# Design review of a minibinder against a Vibrio HPt domain-containing protein

The starting design was a helical minibinder of 64 residues, set against the helices of an HPt domain-containing protein from Vibrio.

Target sequence: MADLQYFQPARVADMVGEENVGEMLSGYLTSLGESLSQLQLYWQEGDVQHVRMTSHRMKSSARFIGADELAEVLQKIETDSLNEANNICAQTTQLSVVEQWCHELTREINHYLDSAS

Starting design: MLTKKERIKNILIEIFSEKNVDVTDDLEELADITEEVVDDADADDYDTLYALTSYHIAKVFLVG

Predicted starting complex, target first:
């Protein structure tokens, strides 16, 4: 139970101190939601450059909290977006995977925060 | 003989490497922002500088 496959709270604690983990994860949930909304909008618009930029930023945040599987999905999106022949925004498959991971990560972080209080 | 900012940049590079985060185009800007919030007295002690830099950069990346 404490060893969550979605993220690693100890990596956050290493950066901010254990007493600050809850605050940082709560802020991350808000930022994650905003970033996902931006990613969805850019995807709908076919704005591949901003999809790449948003995926890069979301990937970095995910790695800081140890959400390595989400980071890997975002890395593939970032990599695929570099080649316009891939036309990644023409399909929603990769976006749907990100959405699913963000949903599960949010649920798991909320569970962690409820247990830590 | 490293300046406060140079020490902060070295710490940021170490953190990015440890977390497998790519060195960003904004390393210089991140170091500037971090330098503004870390007092010179706190920067004299490496462990203190590391902890404050780590906290600040986590806040920037996680909270925005």
């Amino acid at each position: 139970m404490a060893d969550l496959q979605y993220f690693q709270p100890a990596r956050v604690a290493d950066m901010v101190g254990e007493e600050n983990v809850g605050e940082m994860l709560s802020g991350y949930l808000t930022s994650l939601g905003e970033s996902l909304s931006q990613l969805q909008l850019y995807w709908q618009e076919g704005d591949v450059q901003h999809v790449r930029m948003t995926s890069h930023r979301m990937k970095s945040s995910a790695r800081f909290i140890g959400a390595d599987e989400l980071a890997e999905v975002l890395q593939k999106i970032e990599t695929d977006s570099l080649n316009e022949a891939n036309n990644i925004c023409a399909q929603t498959t990769q976006l749907s995977v990100v959405e699913q991971w963000c949903h599960e990560l949010t649920r798991e972080i909320n569970h962690y925060l409820d247990s830590a209080s | 003989m490293l300046t406060k900012k140079e020490r902060i940049k070295n710490i940021l590079i170490e953190i990015f490497s440890e977390k497998n985060v790519d060195v960003t185009d904004d390393l210089e800007e991140l170091a500037d922002i971090t330098e503004e919030v870390v007092d010179d007295a706190d920067a004299d002690d490496y462990d203190t500088l590391y902890a404050l830099t780590s906290y600040h950069i986590a806040k920037v990346f996680l909270v925005g």

The binder's third helix supplied much of the interface. Its Ser54, Tyr55 and Ala58 gathered around target Met15, its Phe61 lay against target Ser60 and Phe64, and its Leu62 sat among target Tyr28, Ser61 and Ile65. From the first helix and the following loop, binder Phe16, Lys19 and Val21 also converged on target Phe64.

All structures and outcomes here were computed, so they are plausible predictions that no experiment has checked. Each round mutated the parent, meaning the best binder up to that point.

1. Asparagine 20 to tyrosine and leucine 62 to isoleucine left the prediction essentially unchanged, and the parent was retained. Tyr20 kept the hydrogen bond to target Arg63, which relied only on the binder's backbone. Ile62 still touched target Tyr28 and Ile65, exchanging target Ser31 and Ser61 for Met24 and Phe64. That greasy patch seemed to accept either isomer.

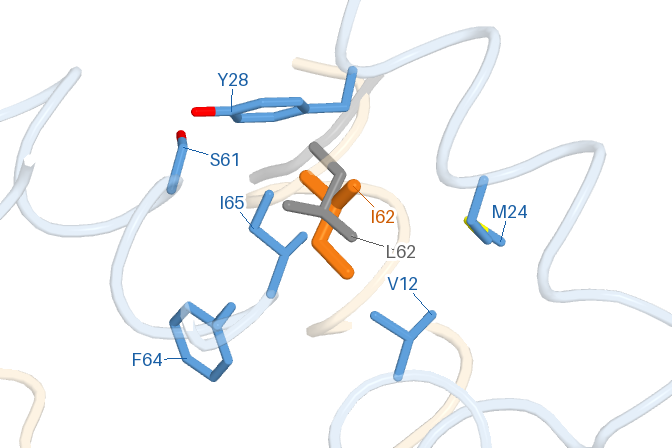
Leucine 62 to isoleucine near target Met24, Tyr28, Phe64 and Ile65, with the old side chain gray, the new one orange and target residues blue. Here and below, any dashes link polar atoms that lie close in one sampled model; a bond that most other predictions lack is treated as absent in the text.

2. Lysine 19 to leucine and valine 21 to serine gave a predicted loss. Leu19 removed a positive charge from beside target Arg11 and still reached target Phe64, though no longer Met15. Ser21 gave up the valine's packing against target Ser60 and Phe64, which probably outweighed any relief from charge repulsion.

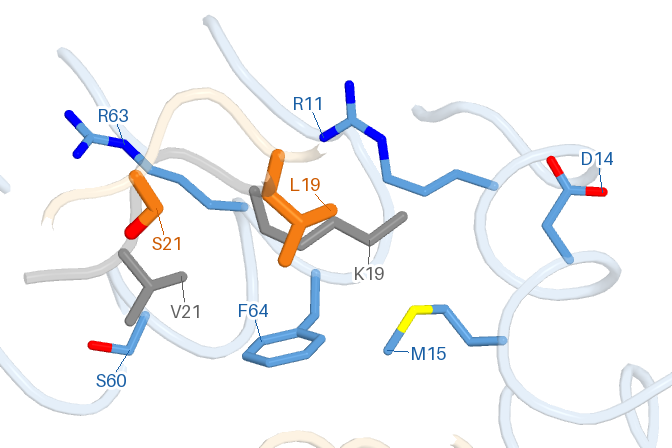
Lysine 19 to leucine and valine 21 to serine, with target Arg11, Met15, Ser60 and Phe64.

3. Glutamate 18 to leucine with leucine 62 to aspartate produced a large predicted loss. The binder could not be placed reliably, so its new contacts were unknown. Glu18 had only grazed target Arg11, whereas Leu62 had nestled against target Tyr28 and Ile65. Forcing a carboxylate into that nonpolar setting was the likelier cause.

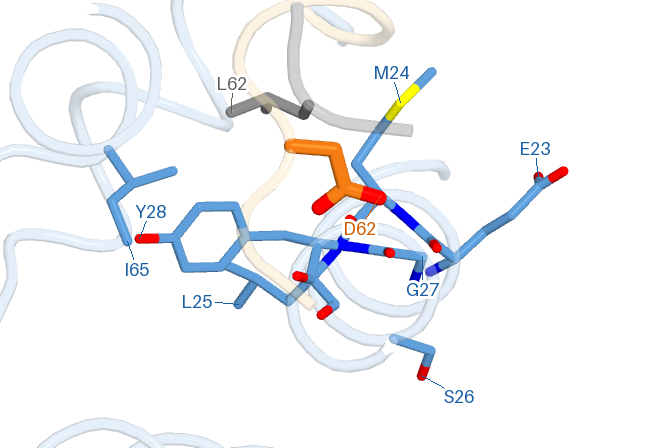
Leucine 62 to aspartate, overlaid on the parent's pose, with target Met24, Tyr28 and Ile65.

4. Mutating isoleucine 15 to methionine and serine 54 to histidine led to a large predicted loss, with no dependable binding arrangement. Binder Ile15 had made little contact, but Ser54 had rested on target Met15 and hydrogen-bonded to its backbone. A histidine ring may have been too bulky for so close an approach.

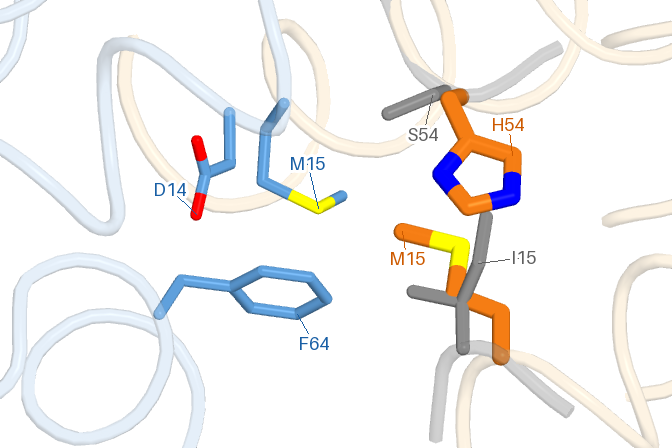
Isoleucine 15 to methionine and serine 54 to histidine, with target Asp14, Met15 and Phe64.

5. For aspartate 22 to tyrosine and alanine 58 to isoleucine, the predicted loss was large, and the binder's position became uncertain. The first mutation removed the acid that had paired with target Lys59. The second put a branched side chain where a methyl group had met target Met15. Either could have been responsible.

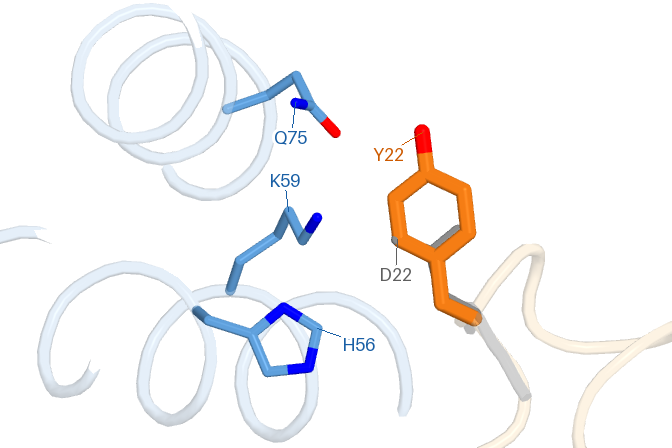
Aspartate 22 to tyrosine, overlaid on the parent's pose, with target His56, Lys59 and Gln75.

6. Alanine 58 to methionine and leucine 62 to serine brought a large predicted loss and no trustworthy model of the complex. Serine was probably too small and polar to replace leucine against target Tyr28 and Ile65, while the longer side chain at binder position 58 may have crowded target Met15.

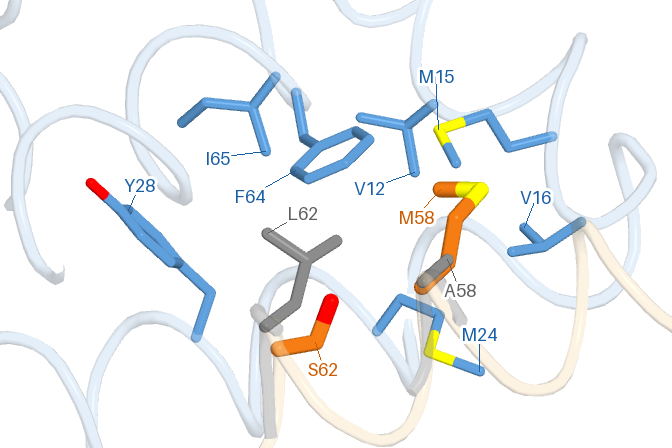
Leucine 62 to serine and alanine 58 to methionine, overlaid on the parent's pose, with target Met15, Tyr28 and Ile65.

7. Lysine 19 to asparagine and leucine 27 to phenylalanine yielded a predicted gain, and both passed into the new parent. Asn19 replaced the like-charge pairing with target Arg11 by a hydrogen bond, while staying against target Phe64. In the binder's loop, Asp25 gained a salt bridge to target Arg52 and Asp26 a hydrogen bond to target His56, although some contacts elsewhere lapsed. Relief of repulsion was the simplest explanation, but Phe27, which made no lasting target contact, might have helped position the loop.

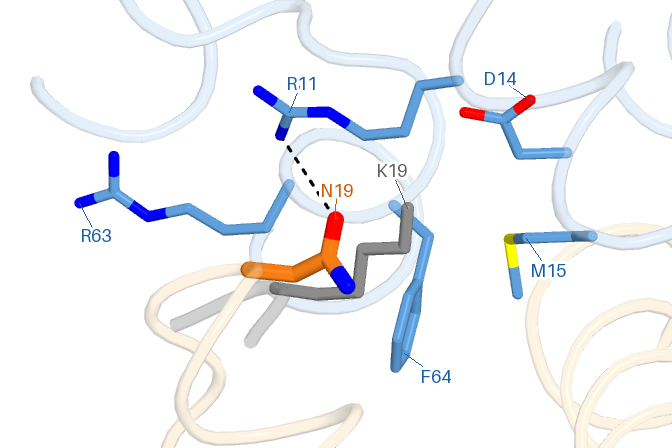
Lysine 19 to asparagine, with target Arg11, Met15 and Phe64.

8. Leucine 12 to isoleucine and phenylalanine 61 to tyrosine gave a predicted gain, making this variant the parent. Tyr61 preserved the ring's packing against target Ser60 and Phe64, reached target Arg57, and recovered the starting design's backbone hydrogen bond to target Ser61. Binder Leu62 added a main-chain hydrogen bond with target Tyr28. A ring with a polar tip plausibly suited this partly polar surface, though Ile12 could have contributed without steadily touching the target.

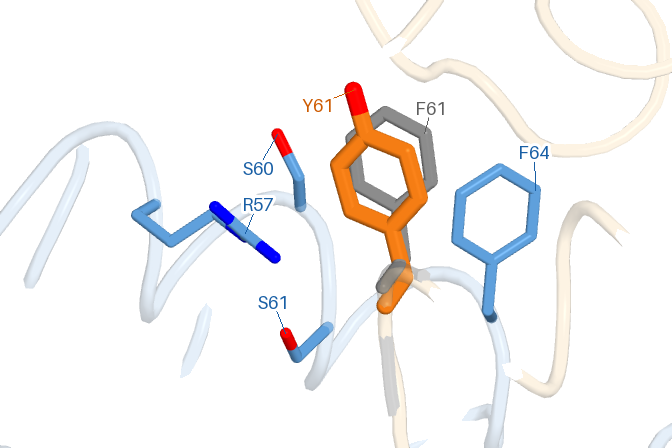
Phenylalanine 61 to tyrosine, with target Arg57, Ser60, Ser61 and Phe64.

9. Phenylalanine 16 to methionine with lysine 59 to tyrosine resulted in a predicted loss. Met16 still met target Phe64, but without an aromatic ring, and Tyr59 only brushed target Met24, where the lysine had packed. The hydrogen bond from binder Asn19 to target Arg11 also disappeared, suggesting a small shift in seating.

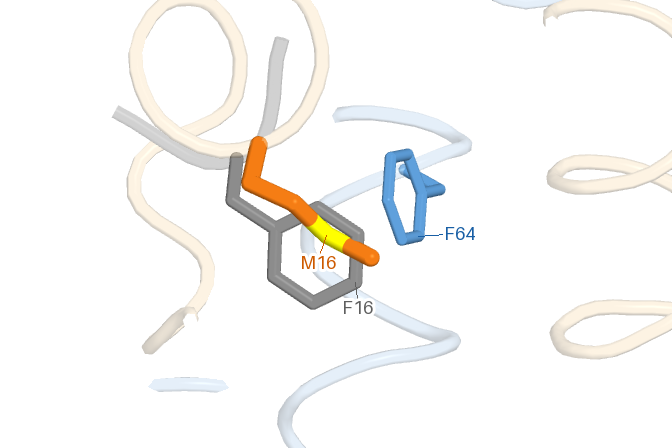
Phenylalanine 16 to methionine, with target Phe64.

10. With phenylalanine 16 to tyrosine and serine 54 to threonine came a large predicted loss. Both residues kept their target partners, Phe64 and Met15 respectively, while binder Asn19 lost its hydrogen bond to target Arg11 and binder Val21 left target Arg63. These modest changes did not explain the size of the loss.

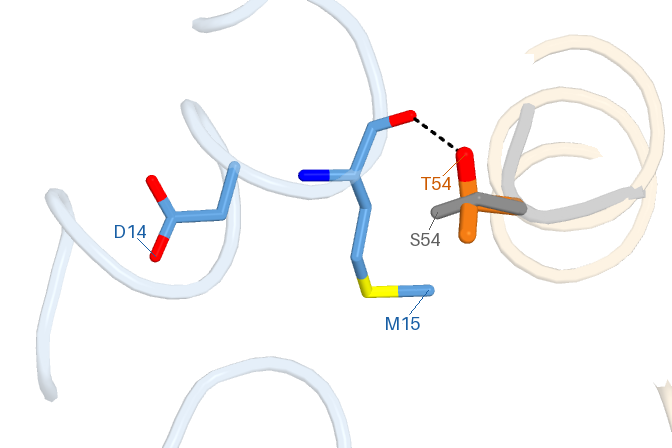
Serine 54 to threonine, with target Asp14 and Met15.

11. Glutamate 29 to asparagine and lysine 59 to isoleucine registered a predicted loss. In the parent, Glu29 on the second helix formed a salt bridge with target Arg57, which the shorter, neutral asparagine did not engage. Since Ile59 maintained the packing against target Met24, the missing charge pair seemed the likelier cause. Binder Asn19 again lost its bond to target Arg11.

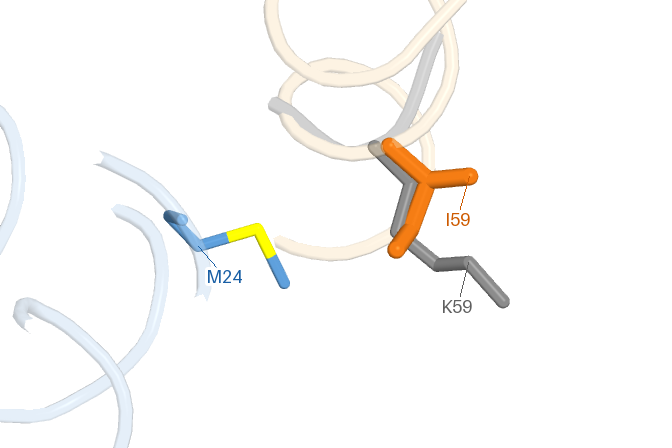
Lysine 59 to isoleucine, with target Met24.

12. Asparagine 19 to tyrosine and tyrosine 61 to phenylalanine made no appreciable predicted difference, so the parent stood. Tyr19 hydrogen-bonded to the backbone of target Arg11 and spread across target Arg11, Met15 and Phe64. Phe61 retained the ring's packing but dropped the backbone bond to target Ser61. Both mutations may have been neutral, or their effects may have cancelled.

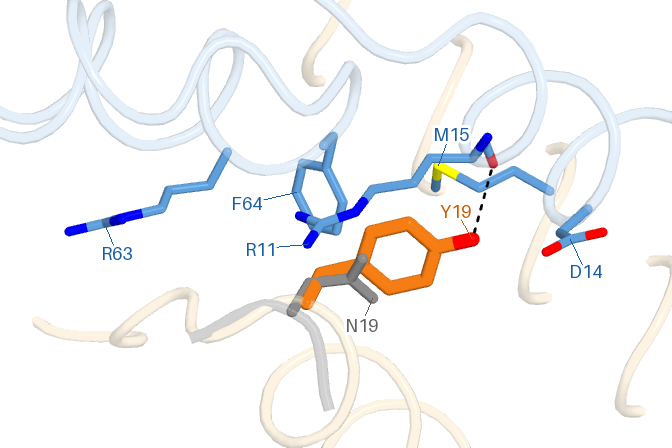
Asparagine 19 to tyrosine, with target Arg11, Met15 and Phe64.

13. Asparagine 19 to phenylalanine and isoleucine 57 to lysine caused a large predicted loss, leaving the binder without a credible placement. Ile57 had lain against target Met15 and Phe64, an unfavorable setting for a charge. Phenylalanine could not supply the asparagine's side-chain hydrogen bond, but a ring had been tolerated there in round 12, so suspicion fell mainly on the lysine.

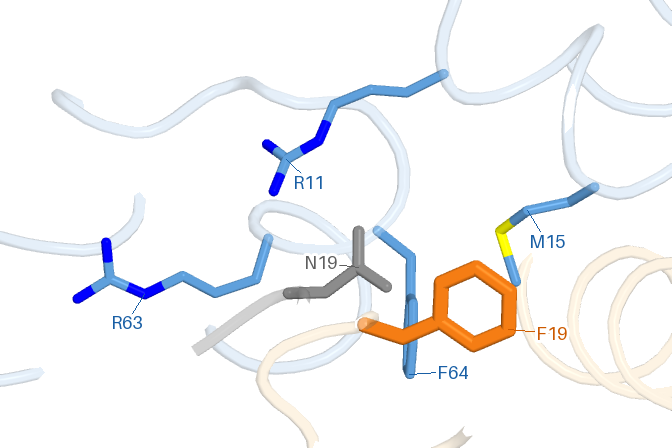
Asparagine 19 to phenylalanine, overlaid on the parent's pose, with target Arg11, Met15 and Phe64.

14. The round combining valine 21 to tyrosine and threonine 24 to tyrosine ended in a large predicted loss. Tyr21 held on to target Arg63 and Phe64 but not Ser60, and Tyr24 lost the threonine's backbone hydrogen bond to target His56. Binder Asn19 parted from target Arg11 and Phe64, and binder Asp25 from target Arg52, as though the bulky rings had displaced the loop.

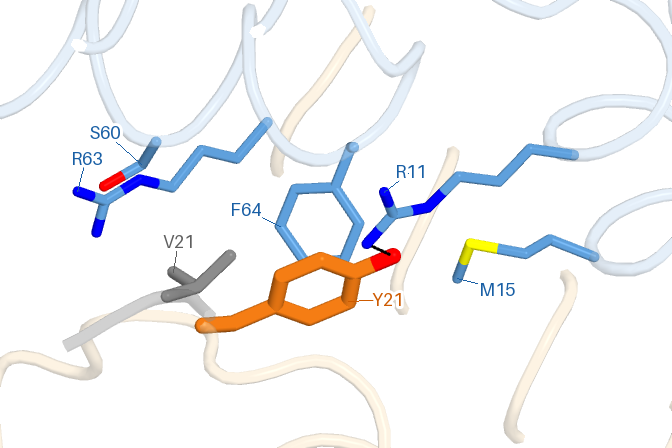
Valine 21 to tyrosine, with target Ser60, Arg63 and Phe64.

15. Aspartate 22 to lysine and alanine 58 to leucine incurred a large predicted loss. The parent's Asp22 rested on target His56 near the like-charged target Glu78, yet Lys22 found no stable partner. Leu58 reached beyond target Met15 to Val12, Val16 and Phe64, but binder Ser54 lost its hydrogen bond to target Met15, and the loop lost its bonds to target Arg52 and His56. The extra bulk may have wedged the surfaces apart even as it added contacts.

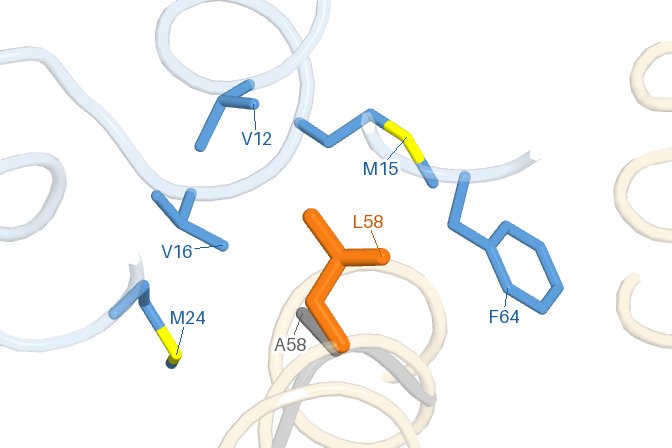
Alanine 58 to leucine, with target Val12, Met15, Val16 and Phe64.

16. Changing glutamate 29 to glutamine and tyrosine 61 to methionine meant a predicted loss. Gln29, similar in size but uncharged, forfeited the salt bridge to target Arg57. Met61 kept only target Phe64, abandoning Arg57, Ser60 and Ser61. Both the missing charge and the missing ring probably mattered, though their shares could not be separated.

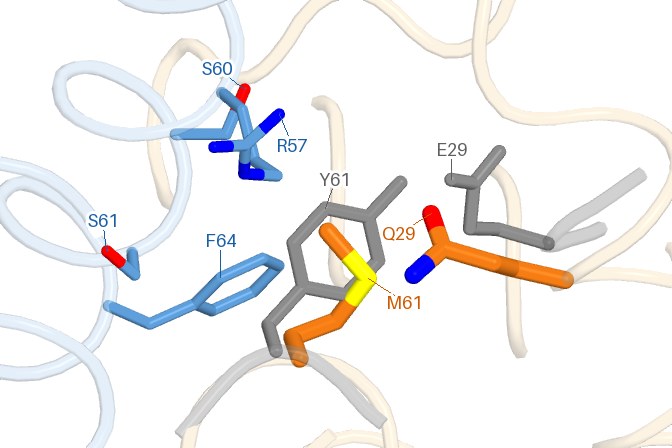
Tyrosine 61 to methionine and glutamate 29 to glutamine, with target Arg57, Ser60, Ser61 and Phe64.

17. Aspartate 22 to glutamine and alanine 58 to valine returned a large predicted loss. Gln22 stayed against target His56, and Val58 touched target Val16 as well as Met15, but binder Asp25 and Asp26 again lost their bonds to target Arg52 and His56. Crowding at binder position 58 fitted every variant tried there, although a role for Asp22 in shaping the loop remained possible.

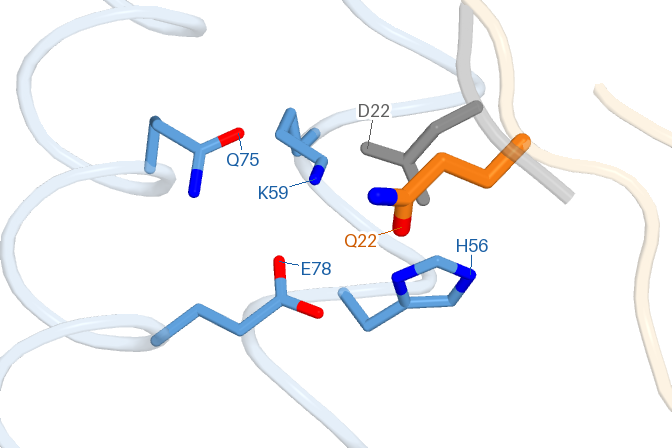
Aspartate 22 to glutamine, with target His56, Lys59, Gln75 and Glu78.

The best design overall came from round 8 and represented a large predicted gain over the start, with a confidently modelled interface. It carried leucine 12 to isoleucine, lysine 19 to asparagine, leucine 27 to phenylalanine and phenylalanine 61 to tyrosine.

Final design: MLTKKERIKNIIIEIFSENNVDVTDDFEELADITEEVVDDADADDYDTLYALTSYHIAKVYLVG

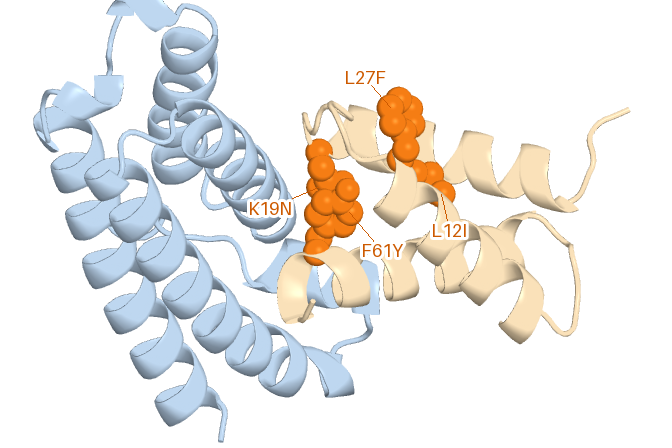
The final complex, with the target pale blue, the binder pale orange and side chains that differ from the start as orange spheres.

Because mutations always came in pairs, preferences at single positions remained inferences. The predictions favored a nonpolar center on the binder: Phe16, a compact Val21 and Ile57 around target Phe64, an aromatic ring at position 61 across target Arg57, Ser60 and Phe64, and leucine or isoleucine at position 62 against target Tyr28 and Ile65. Beside target Met15, they favored the binder's small Ser54 and Ala58.

Around that center, the predictions favored complementing the target's arginines, with a neutral hydrogen-bonding residue at binder position 19 for target Arg11, and acids at binder positions 25 and 29 for target Arg52 and Arg57. They also favored keeping binder Asp22, Thr24 and Asp26 by target His56. The changes to avoid in the binder, on these predictions, were added bulk at 54 or 58, large rings at 21, 22 or 24, loss of the acid at 29, and charged or polar side chains at 57 or 62.